Designing a minibinder against a MarR family regulator

The binder covers a mostly helical surface of a MarR family DNA-binding transcriptional regulator from Deinococcaceae. This surface runs along a helix bearing acidic and nonpolar side chains, crosses a loop, and reaches a region of serines and arginines.

Target sequence: MDTPTLLERIRADWQRTEPALDPSPMLTFITLQRAAGVLGDAVEATALPVGLNHSSRDVLFTLHRSAGPDGLPASELANLLAVSPASVTGRVDRLEARGWVTRTLDPEDRRSWRIALTDAGRALVREHLPTHLAHERALLAVLNEAEVRQLETLLLRLIRGAEG

Starting binder, 64 residues: MDKEFYVLEFLYFHPSAKSFFKESGGKYFELIKDNFIDFLWNNYDLSDEEVDELADYFYEYLTR

Here is the predicted structure of the unmutated complex.
């Protein structure tokens, strides 16, 4: 069922069940969540053939973008990804098994791990990144540049209001 | 535990995951499963045993 058909069905069902209520705010939030899921999956489709999923891509891109030569502490990686420590541990375990990251004890804190890209992990990111960006640009091309900037502005306003 | 609840919650946020599995003949299952496991760790307070059980159920669900 495509998204417009889904939204029409949800609106019709609410009109029947609770005819005095305006479901428009709910439909807006459903649309927002549906957009994130559909577009996120579209991006993931380009990565699956090269052995990347959302979880691994996020870690590898974050290390490539944000890590210095000694990598990042695992705690900082969890913060930058906005995910739980258990999720970071699991992702790193899997990426280390693939040979894309290494894990070393922090020489200043033997209870902390530092996570860094291997040469193979760095090469994978550099090879895939142009394809990733080209696909994201293609997905956004239904909007012009002003509309993309407006979308980002509106989303940040909503986020700031909720995080407040 | 209601295993189907967790799978349906994941699929709500990853609406193409089942089609990725089916159209590829299961080729990408391990990658999709890793996403599911990460989803569980980020959204629920589950034991390692519960996560393993859900991961096994996830495969069963996708093969229906």
């Amino acid at each position: 069922m495509d998204t417009p058909t889904l939204l029409e069905r949800i609106r019709a069902d609410w009109q029947r069940t609770e005819p005095a209520l305006d479901p428009s705010p709910m439909l807006t939030f459903i649309t927002l969540q549906r957009a994130a899921g559909v577009l996120g999956d579209a991006v993931e489709a380009t990565a699956l053939p090269v052995g990347l999923n959302h979880s691994s891509r996020d870690v590898l891109f974050t290390l490539h973008r944000s890590a210095g030569p000694d990598g990042l502490p695992a705690s900082e990686l969890a913060n930058l990804l906005a995910v739980s420590p258990a999720s970071v541990t699991g992702r790193v375990d899997r990426l280390e098994a693939r040979g894309w990251v290494t894990r070393t004890l922090d020489p200043e804190d033997r209870r902390s791990w530092r996570i860094a890209l291997t040469d193979a992990g760095r090469a994978l990111v550099r090879e895939h990144l142009p394809t990733h960006l080209a696909h994201e640009r293609a997905l956004l091309a239904v909007l012009n540049e002003a509309e993309v900037r407006q979308l980002e502005t509106l989303l940040l306003r909503l986020i700031r209001g909720a995080e407040g | 535990m209601d295993k189907e609840f967790y799978v349906l919650e994941f699929l709500y946020f990853h609406p193409s995951a089942k089609s990725f599995f089916k159209e590829s003949g299961g080729k990408y299952f391990e990658l999709i499963k890793d996403n599911f496991i990460d989803f569980l760790w980020n959204n629920y307070d589950l034991s390692d045993e519960e996560v393993d059980e859900l991961a096994d159920y996830f495969y069963e669900y996708l093969t229906r």

All structures and binding changes described here come from computation, and none has been measured. Each step mutates the working design, meaning the best binder so far, and is judged against it.

1. Q: What does N35→D do to predicted binding? A: It enhances it, and D35 enters the working design. In the binder's third helix, N35 hydrogen bonds to target E44 and S55 and rests against N53. Aspartate gives up E44 but keeps S55, adds hydrogen bonds to target N53 and the backbone of H54 and S55, and lies against H54. A carboxylate probably suits this spot because backbone NH groups are exposed where a target helix begins. Elsewhere, binder H14 gains a hydrogen bond to target D41, while binder D38 trades its hydrogen bond to target S55 for packing.

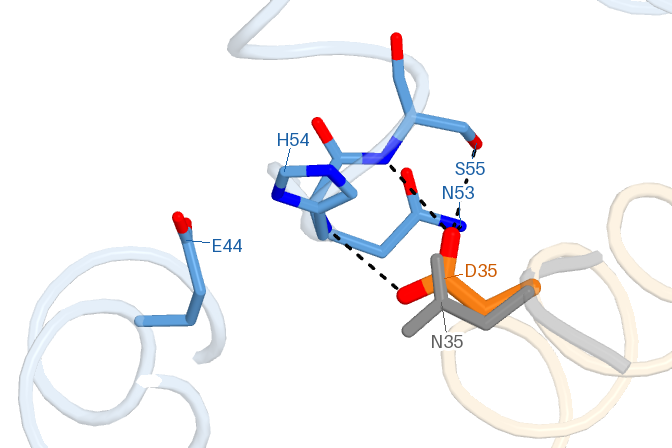
N35→D near target E44, N53, H54 and S55, with the old side chain gray, the new one orange and target residues blue. Dashes in these pictures mark polar contacts in a single prediction; the text goes by what most predictions agree on, which may be fewer bonds.

2. Q: After Y12→N/F13→R/D34→S, is the binder expected to attach better? A: No, far less well, and the mutations are discarded. Binder Y12 and F13, in the first helix, lie against target Q33, while binder D34, in the third, forms a salt bridge with target R94. The variant cannot be placed reliably, so its contacts are unknown. Losing aromatic packing and a charge pair could both matter.

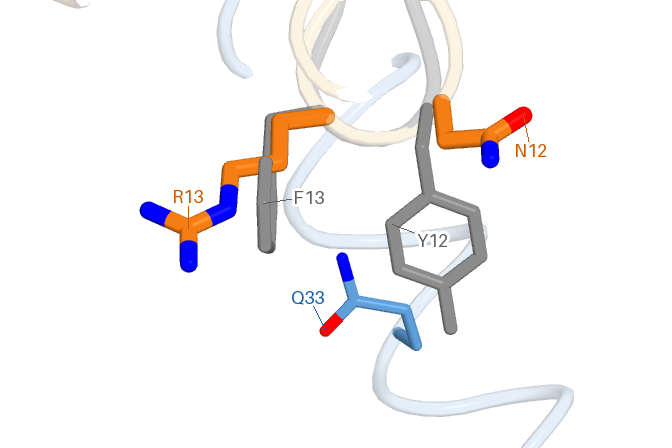
F13→R and Y12→N near target Q33, with the variant laid onto the earlier design's pose.

3. Q: Assume Y12→S/L31→E is introduced. Is binding predicted to drop? A: Yes, it is predicted to drop sharply, so the working design stands. Binder S12 makes no lasting contact, and binder F13 also leaves target Q33. In the third helix, E31 keeps the leucine's contacts with target L48 and N53 but loses G51. A charge beside nonpolar L48 may be costly, though its effect cannot be separated from the loss of the tyrosine.

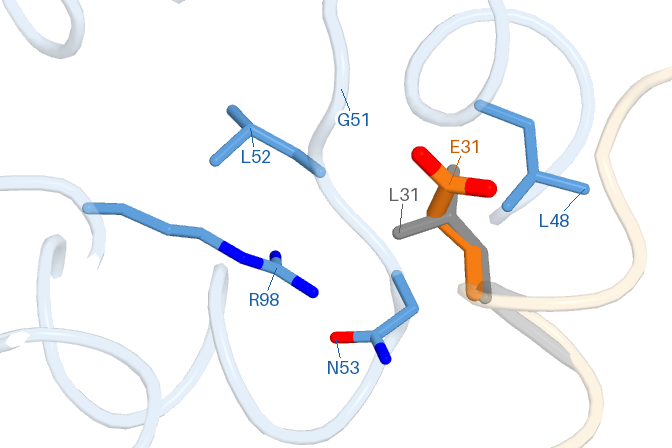
L31→E among target L48, G51, L52, N53 and R98.

4. Q: Does S16→T/L31→D/I37→M reduce predicted affinity? A: Yes, computed affinity falls greatly, and none is kept. Binder T16 engages target D41 as serine does, and binder position 37 has little contact before or after. Binder D31 gains a hydrogen bond to target N53 and a salt bridge with R98, but loses G51. Meanwhile, binder D35 loses its hold on target H54 and its hydrogen bond to N53. The new polar contacts may come at the expense of a better network next door.

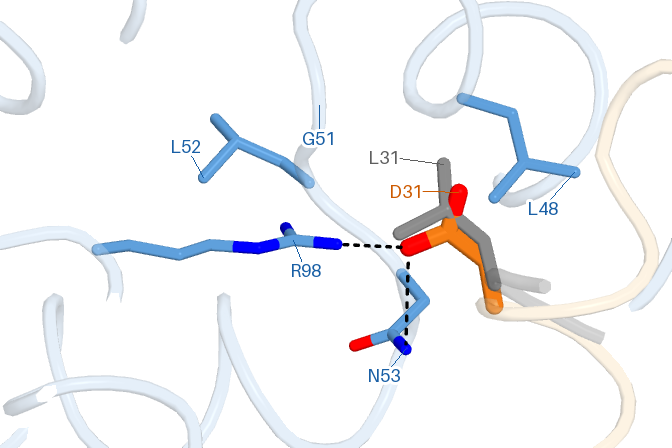
L31→D among target L48, G51, L52, N53 and R98.

5. Q: Give a verdict on F20→W/D34→E: tighter, looser or the same? A: Tighter, by prediction, and both are carried forward. In the binder's second helix, F20 at this stage touches only target L48, whereas the larger tryptophan spans D41, A45 and L48. Binder E34 keeps the salt bridge with target R94 and reaches R98 and N53, although binder D35 loses its hydrogen bond to N53. Greater reach plausibly helps at both positions, but neither mutation is tested alone.

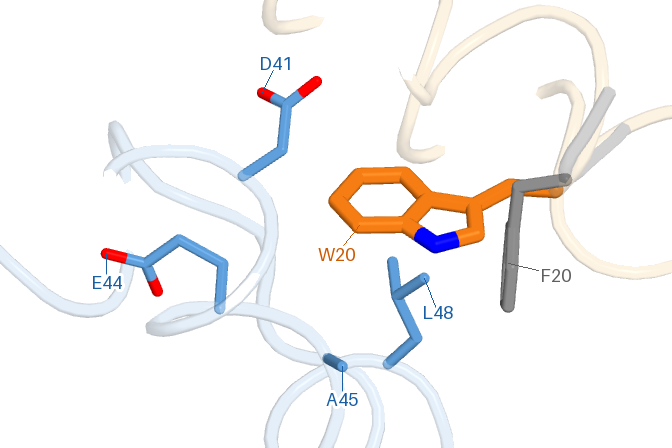
F20→W beside target D41, E44, A45 and L48.

6. Q: How does D38→E fare against the working design? A: It fares far worse in the prediction, so D38 stays. This third-helix aspartate touches target S55, hydrogen bonds to S87 and pairs with R91. Glutamate keeps these partners and adds target R94. However, binder E34 loses its salt bridge with target R98, and binder W41 loses its backbone hydrogen bond to target S84 and its packing against S87. The extra length seems to unsettle neighbouring contacts.

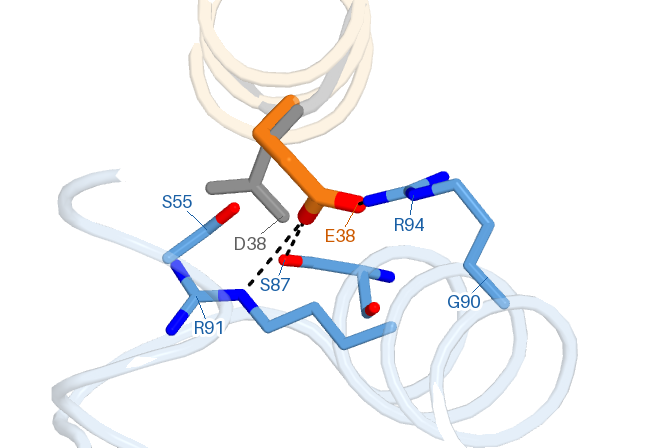
D38→E among target S55, S87, G90, R91 and R94.

7. Q: What does S16→L do to modelled binding? A: It leaves it about unchanged, and the working design keeps serine. At the start of the binder's second helix, leucine gives up a side-chain hydrogen bond to target D41, retains the backbone one and adds packing against target A42. Binder H14 also settles against D41. The gains and the loss appear to cancel.

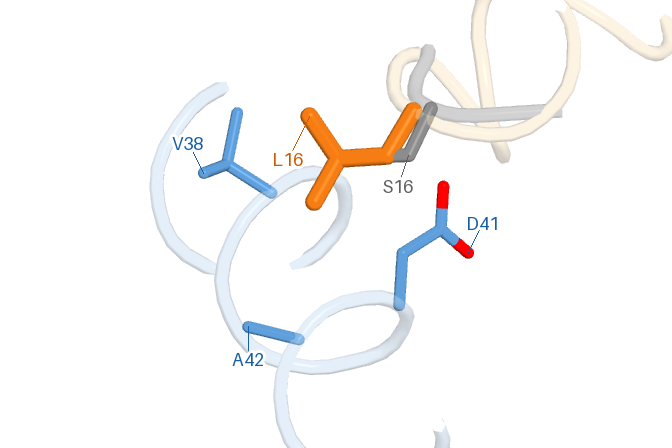
S16→L beside target V38, D41 and A42.

8. Q: After F13→K/P15→F/E34→A, is the binder expected to attach better? A: No, much less well, and the variant is set aside. Binder F13 only grazes the target, but loop residue P15 sits against target G37 and V38, and binder E34 engages target N53, R94 and R98. No dependable pose emerges for the variant. Replacing the compact, rigid proline or removing the carboxylate could each be responsible.

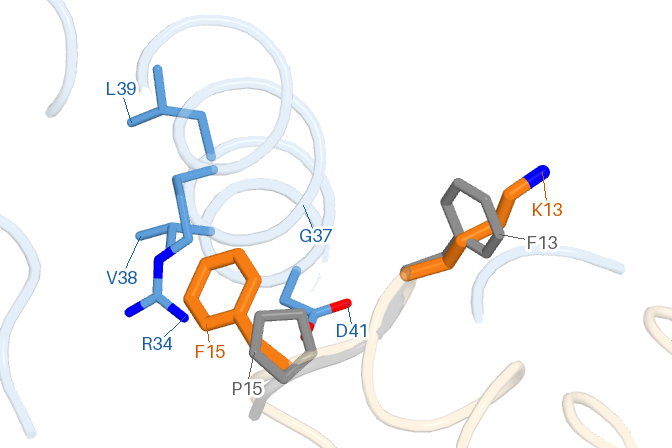
P15→F and F13→K near target R34, G37, V38 and D41, with the variant superimposed on the earlier design's pose.

9. Q: Suppose E34→Q/D38→S is introduced. Is binding predicted to drop? A: Yes, steeply, and both acids are retained. The mutations remove the binder charges that pair with target R91, R94 and R98. The variant's placement is too uncertain to read new contacts, but neutral side chains are probably poor partners for this arginine cluster.

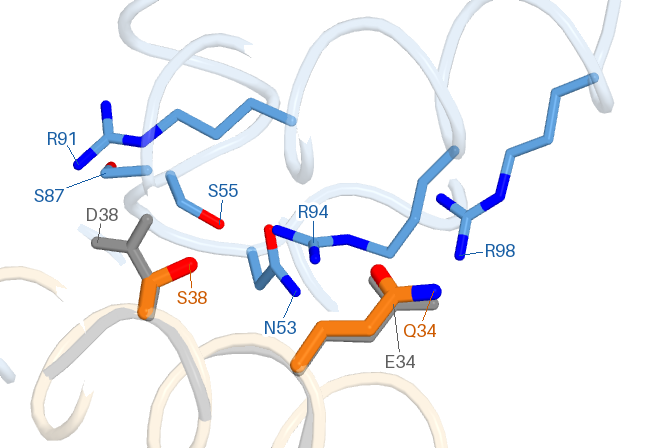
D38→S and E34→Q near target R91, R94 and R98, with the variant laid onto the earlier design's pose.

10. Q: Does W20→F/Y28→L/E34→D reduce predicted affinity? A: Yes, it is computed to decrease greatly, so nothing is adopted. Binder F20 loses target A45, and binder D34 keeps target R94 but loses N53 and R98. In the third helix, L28 touches target L48 but misses P49, which tyrosine covers. Binder L31 also loses target L52, though binder D35 regains its hydrogen bond to target N53. Since this undoes step 5 as well, the cost of Y28→L itself is unclear.

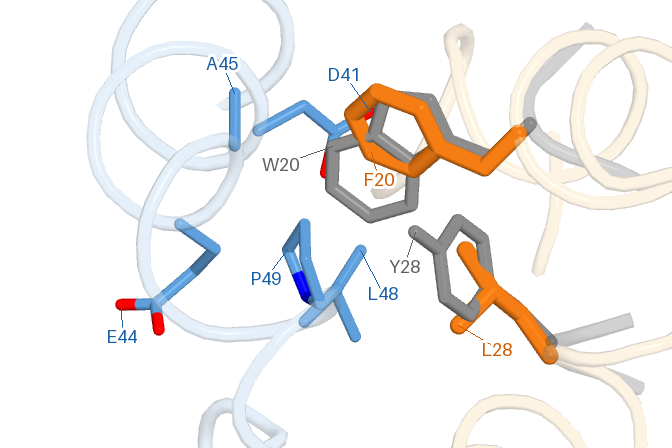
W20→F and Y28→L beside target D41, E44, A45, L48 and P49.

11. Q: Give a verdict on F13→R/D35→N: tighter, looser or the same? A: Looser, by prediction, and neither is kept. Binder position 13 stays marginal to the interface. Binder N35 returns to target E44 and gives up the backbone of target H54 and S55, while binder W20 gains contact with E44. This mirrors step 1 and supports aspartate at 35, although the arginine may contribute.

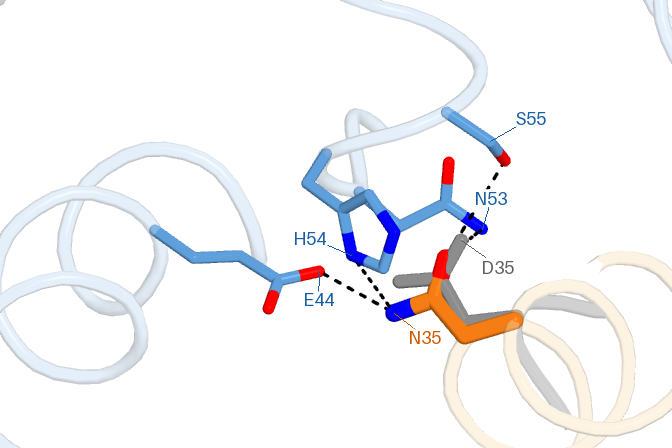
D35→N near target E44, N53, H54 and S55.

12. Q: Briefly, how does W20→Y/D38→Q fare against the working design? A: It is predicted to fare far worse and is dropped. Tyrosine offers a smaller ring to target D41, A45 and L48, and glutamine cannot replace the salt bridge from binder D38 to target R91. Either explanation is tentative, because the variant has no trustworthy bound structure.

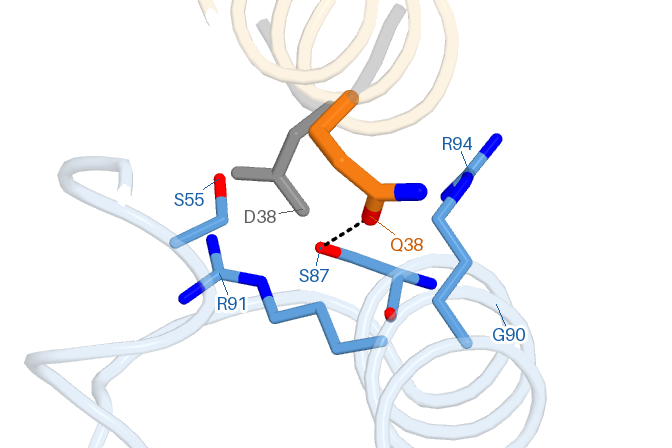
D38→Q among target S55, S87, G90, R91 and R94.

13. Q: What does F13→H/S16→L/W41→S do to predicted binding? A: It enhances it, and all three join the working design. Binder H13, like phenylalanine, only brushes target G37 and D41. Binder L16 repeats the exchange of step 7, with binder H14 again settling against target D41. In the third helix, binder S41 keeps the backbone hydrogen bond to target S84 and packing against A86 and S87, losing G90. Leucine alone is about neutral, which points to the other mutations or the combination, but the contacts do not explain the gain.

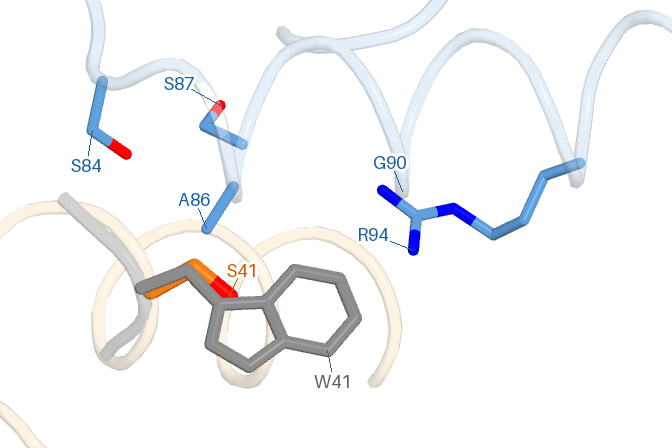
W41→S near target S84, A86, S87, G90 and R94.

14. Q: After D38→E in this new background, is the binder expected to attach better? A: No, less well, and D38 stays. Glutamate pairs with target R94 as well as R91, but loses contact with S55 and the hydrogen bond to S87. Binder S41 also lets go of target S84, A86 and S87. As in step 6, the longer acid appears to disturb the next turn of the binder helix.

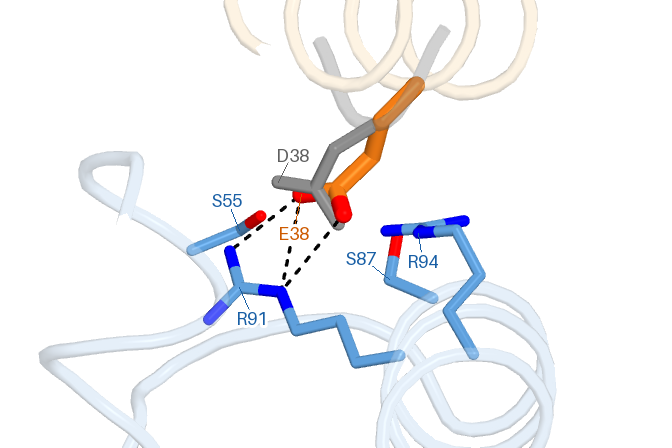
D38→E among target S55, S87, R91 and R94.

15. Q: Assume L16→M is introduced. Is binding predicted to drop? A: No, it is predicted to stay about level, and leucine remains. Methionine makes the same backbone hydrogen bond to target D41 and lies against D41 and A42 alike. Binder position 16 seems tolerant, perhaps because that bond needs no particular side chain.

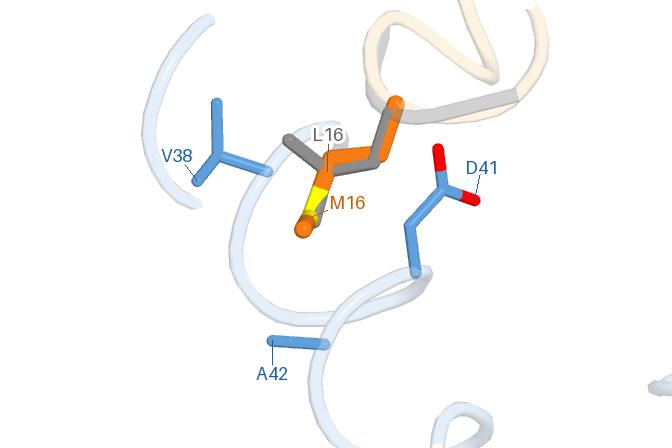
L16→M beside target V38, D41 and A42.

16. Q: Does Y12→F/P15→S/A17→L reduce predicted affinity? A: Yes, modelled affinity falls sharply, and the variant is discarded. Binder F12 still touches target Q33 but lacks the hydroxyl that hydrogen bonds to it. Binder S15 loses proline's packing against target G37 and V38, and binder L31 loses target L52. In return, binder S15 and L17 form backbone hydrogen bonds to target D41, L17 packs where alanine hardly reaches, and binder L16 meets target V38. These gains apparently fail to compensate, though no single mutation can be blamed.

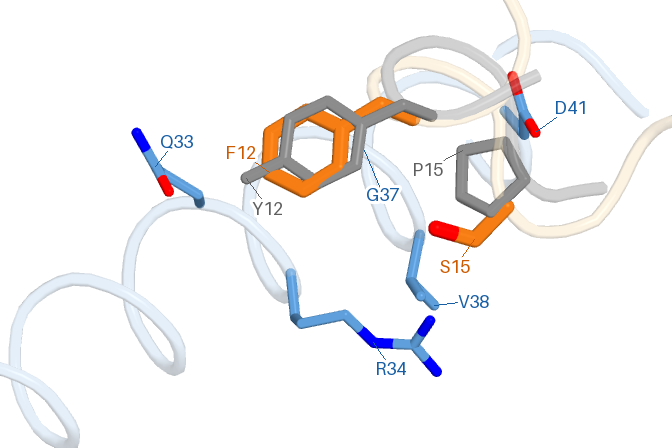
P15→S and Y12→F near target Q33, R34, G37, V38 and D41.

17. Q: Give a verdict on L31→S/E34→Y: tighter, looser or the same? A: Far looser, by prediction, so the working design stands. Binder L31 nestles against target L48, G51, L52 and N53, while binder E34 bonds to target N53 and R94. The variant cannot be positioned with confidence. Serine probably leaves the leucine's space unfilled, and tyrosine removes a complementary charge.

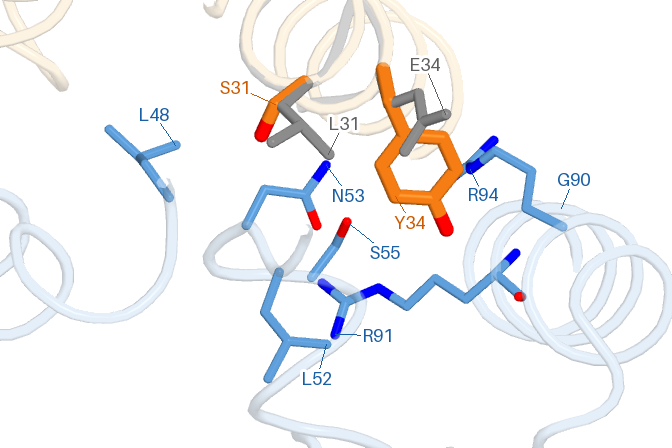
L31→S and E34→Y near target L48, L52, N53 and R94, with the variant overlaid on the earlier design's pose.

The best design overall comes from step 13 and carries F13→H/S16→L/F20→W/D34→E/N35→D/W41→S. It is predicted to bind far better than the start, and its interface is modelled with confidence.

Final sequence: MDKEFYVLEFLYHHPLAKSWFKESGGKYFELIKEDFIDFLSNNYDLSDEEVDELADYFYEYLTR

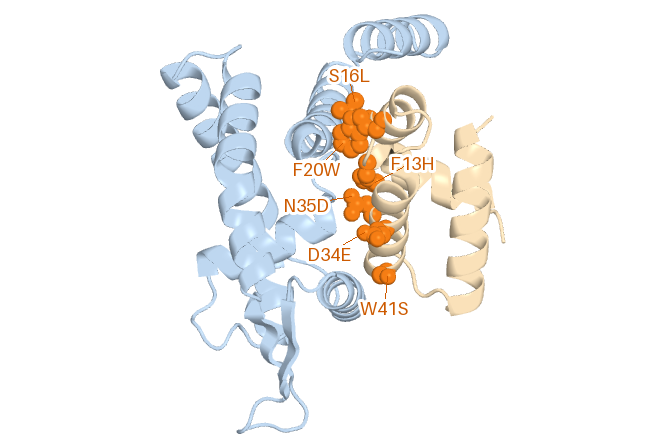
The whole final complex, with the target pale blue, the binder pale orange and side chains that differ from the start shown as orange spheres.

The predictions favor a binder whose third helix presents acids of well-matched length. Binder D35 meets the backbone of target H54 and S55, and binder D38 meets target S87 and R91; single mutations support both choices. Binder E34 reaches target N53 and R94, with support only from combined mutations. Binder N42, never varied, hydrogen bonds to target S84 and S87.

Alongside these, the predictions favor large nonpolar or aromatic side chains around target L48, supplied by binder W20, Y28 and L31. They also favor binder P15 against target G37 and V38, and binder Y12 at target Q33. All of these preferences are inferred from combined mutations. Binder position 16 accepts serine, leucine or methionine, and position 41 needs no large ring. The changes to avoid are lengthening the binder's D38, neutralizing its interface acids, making position 31 polar or charged, and stripping away the packing of Y12, P15, W20 or Y28.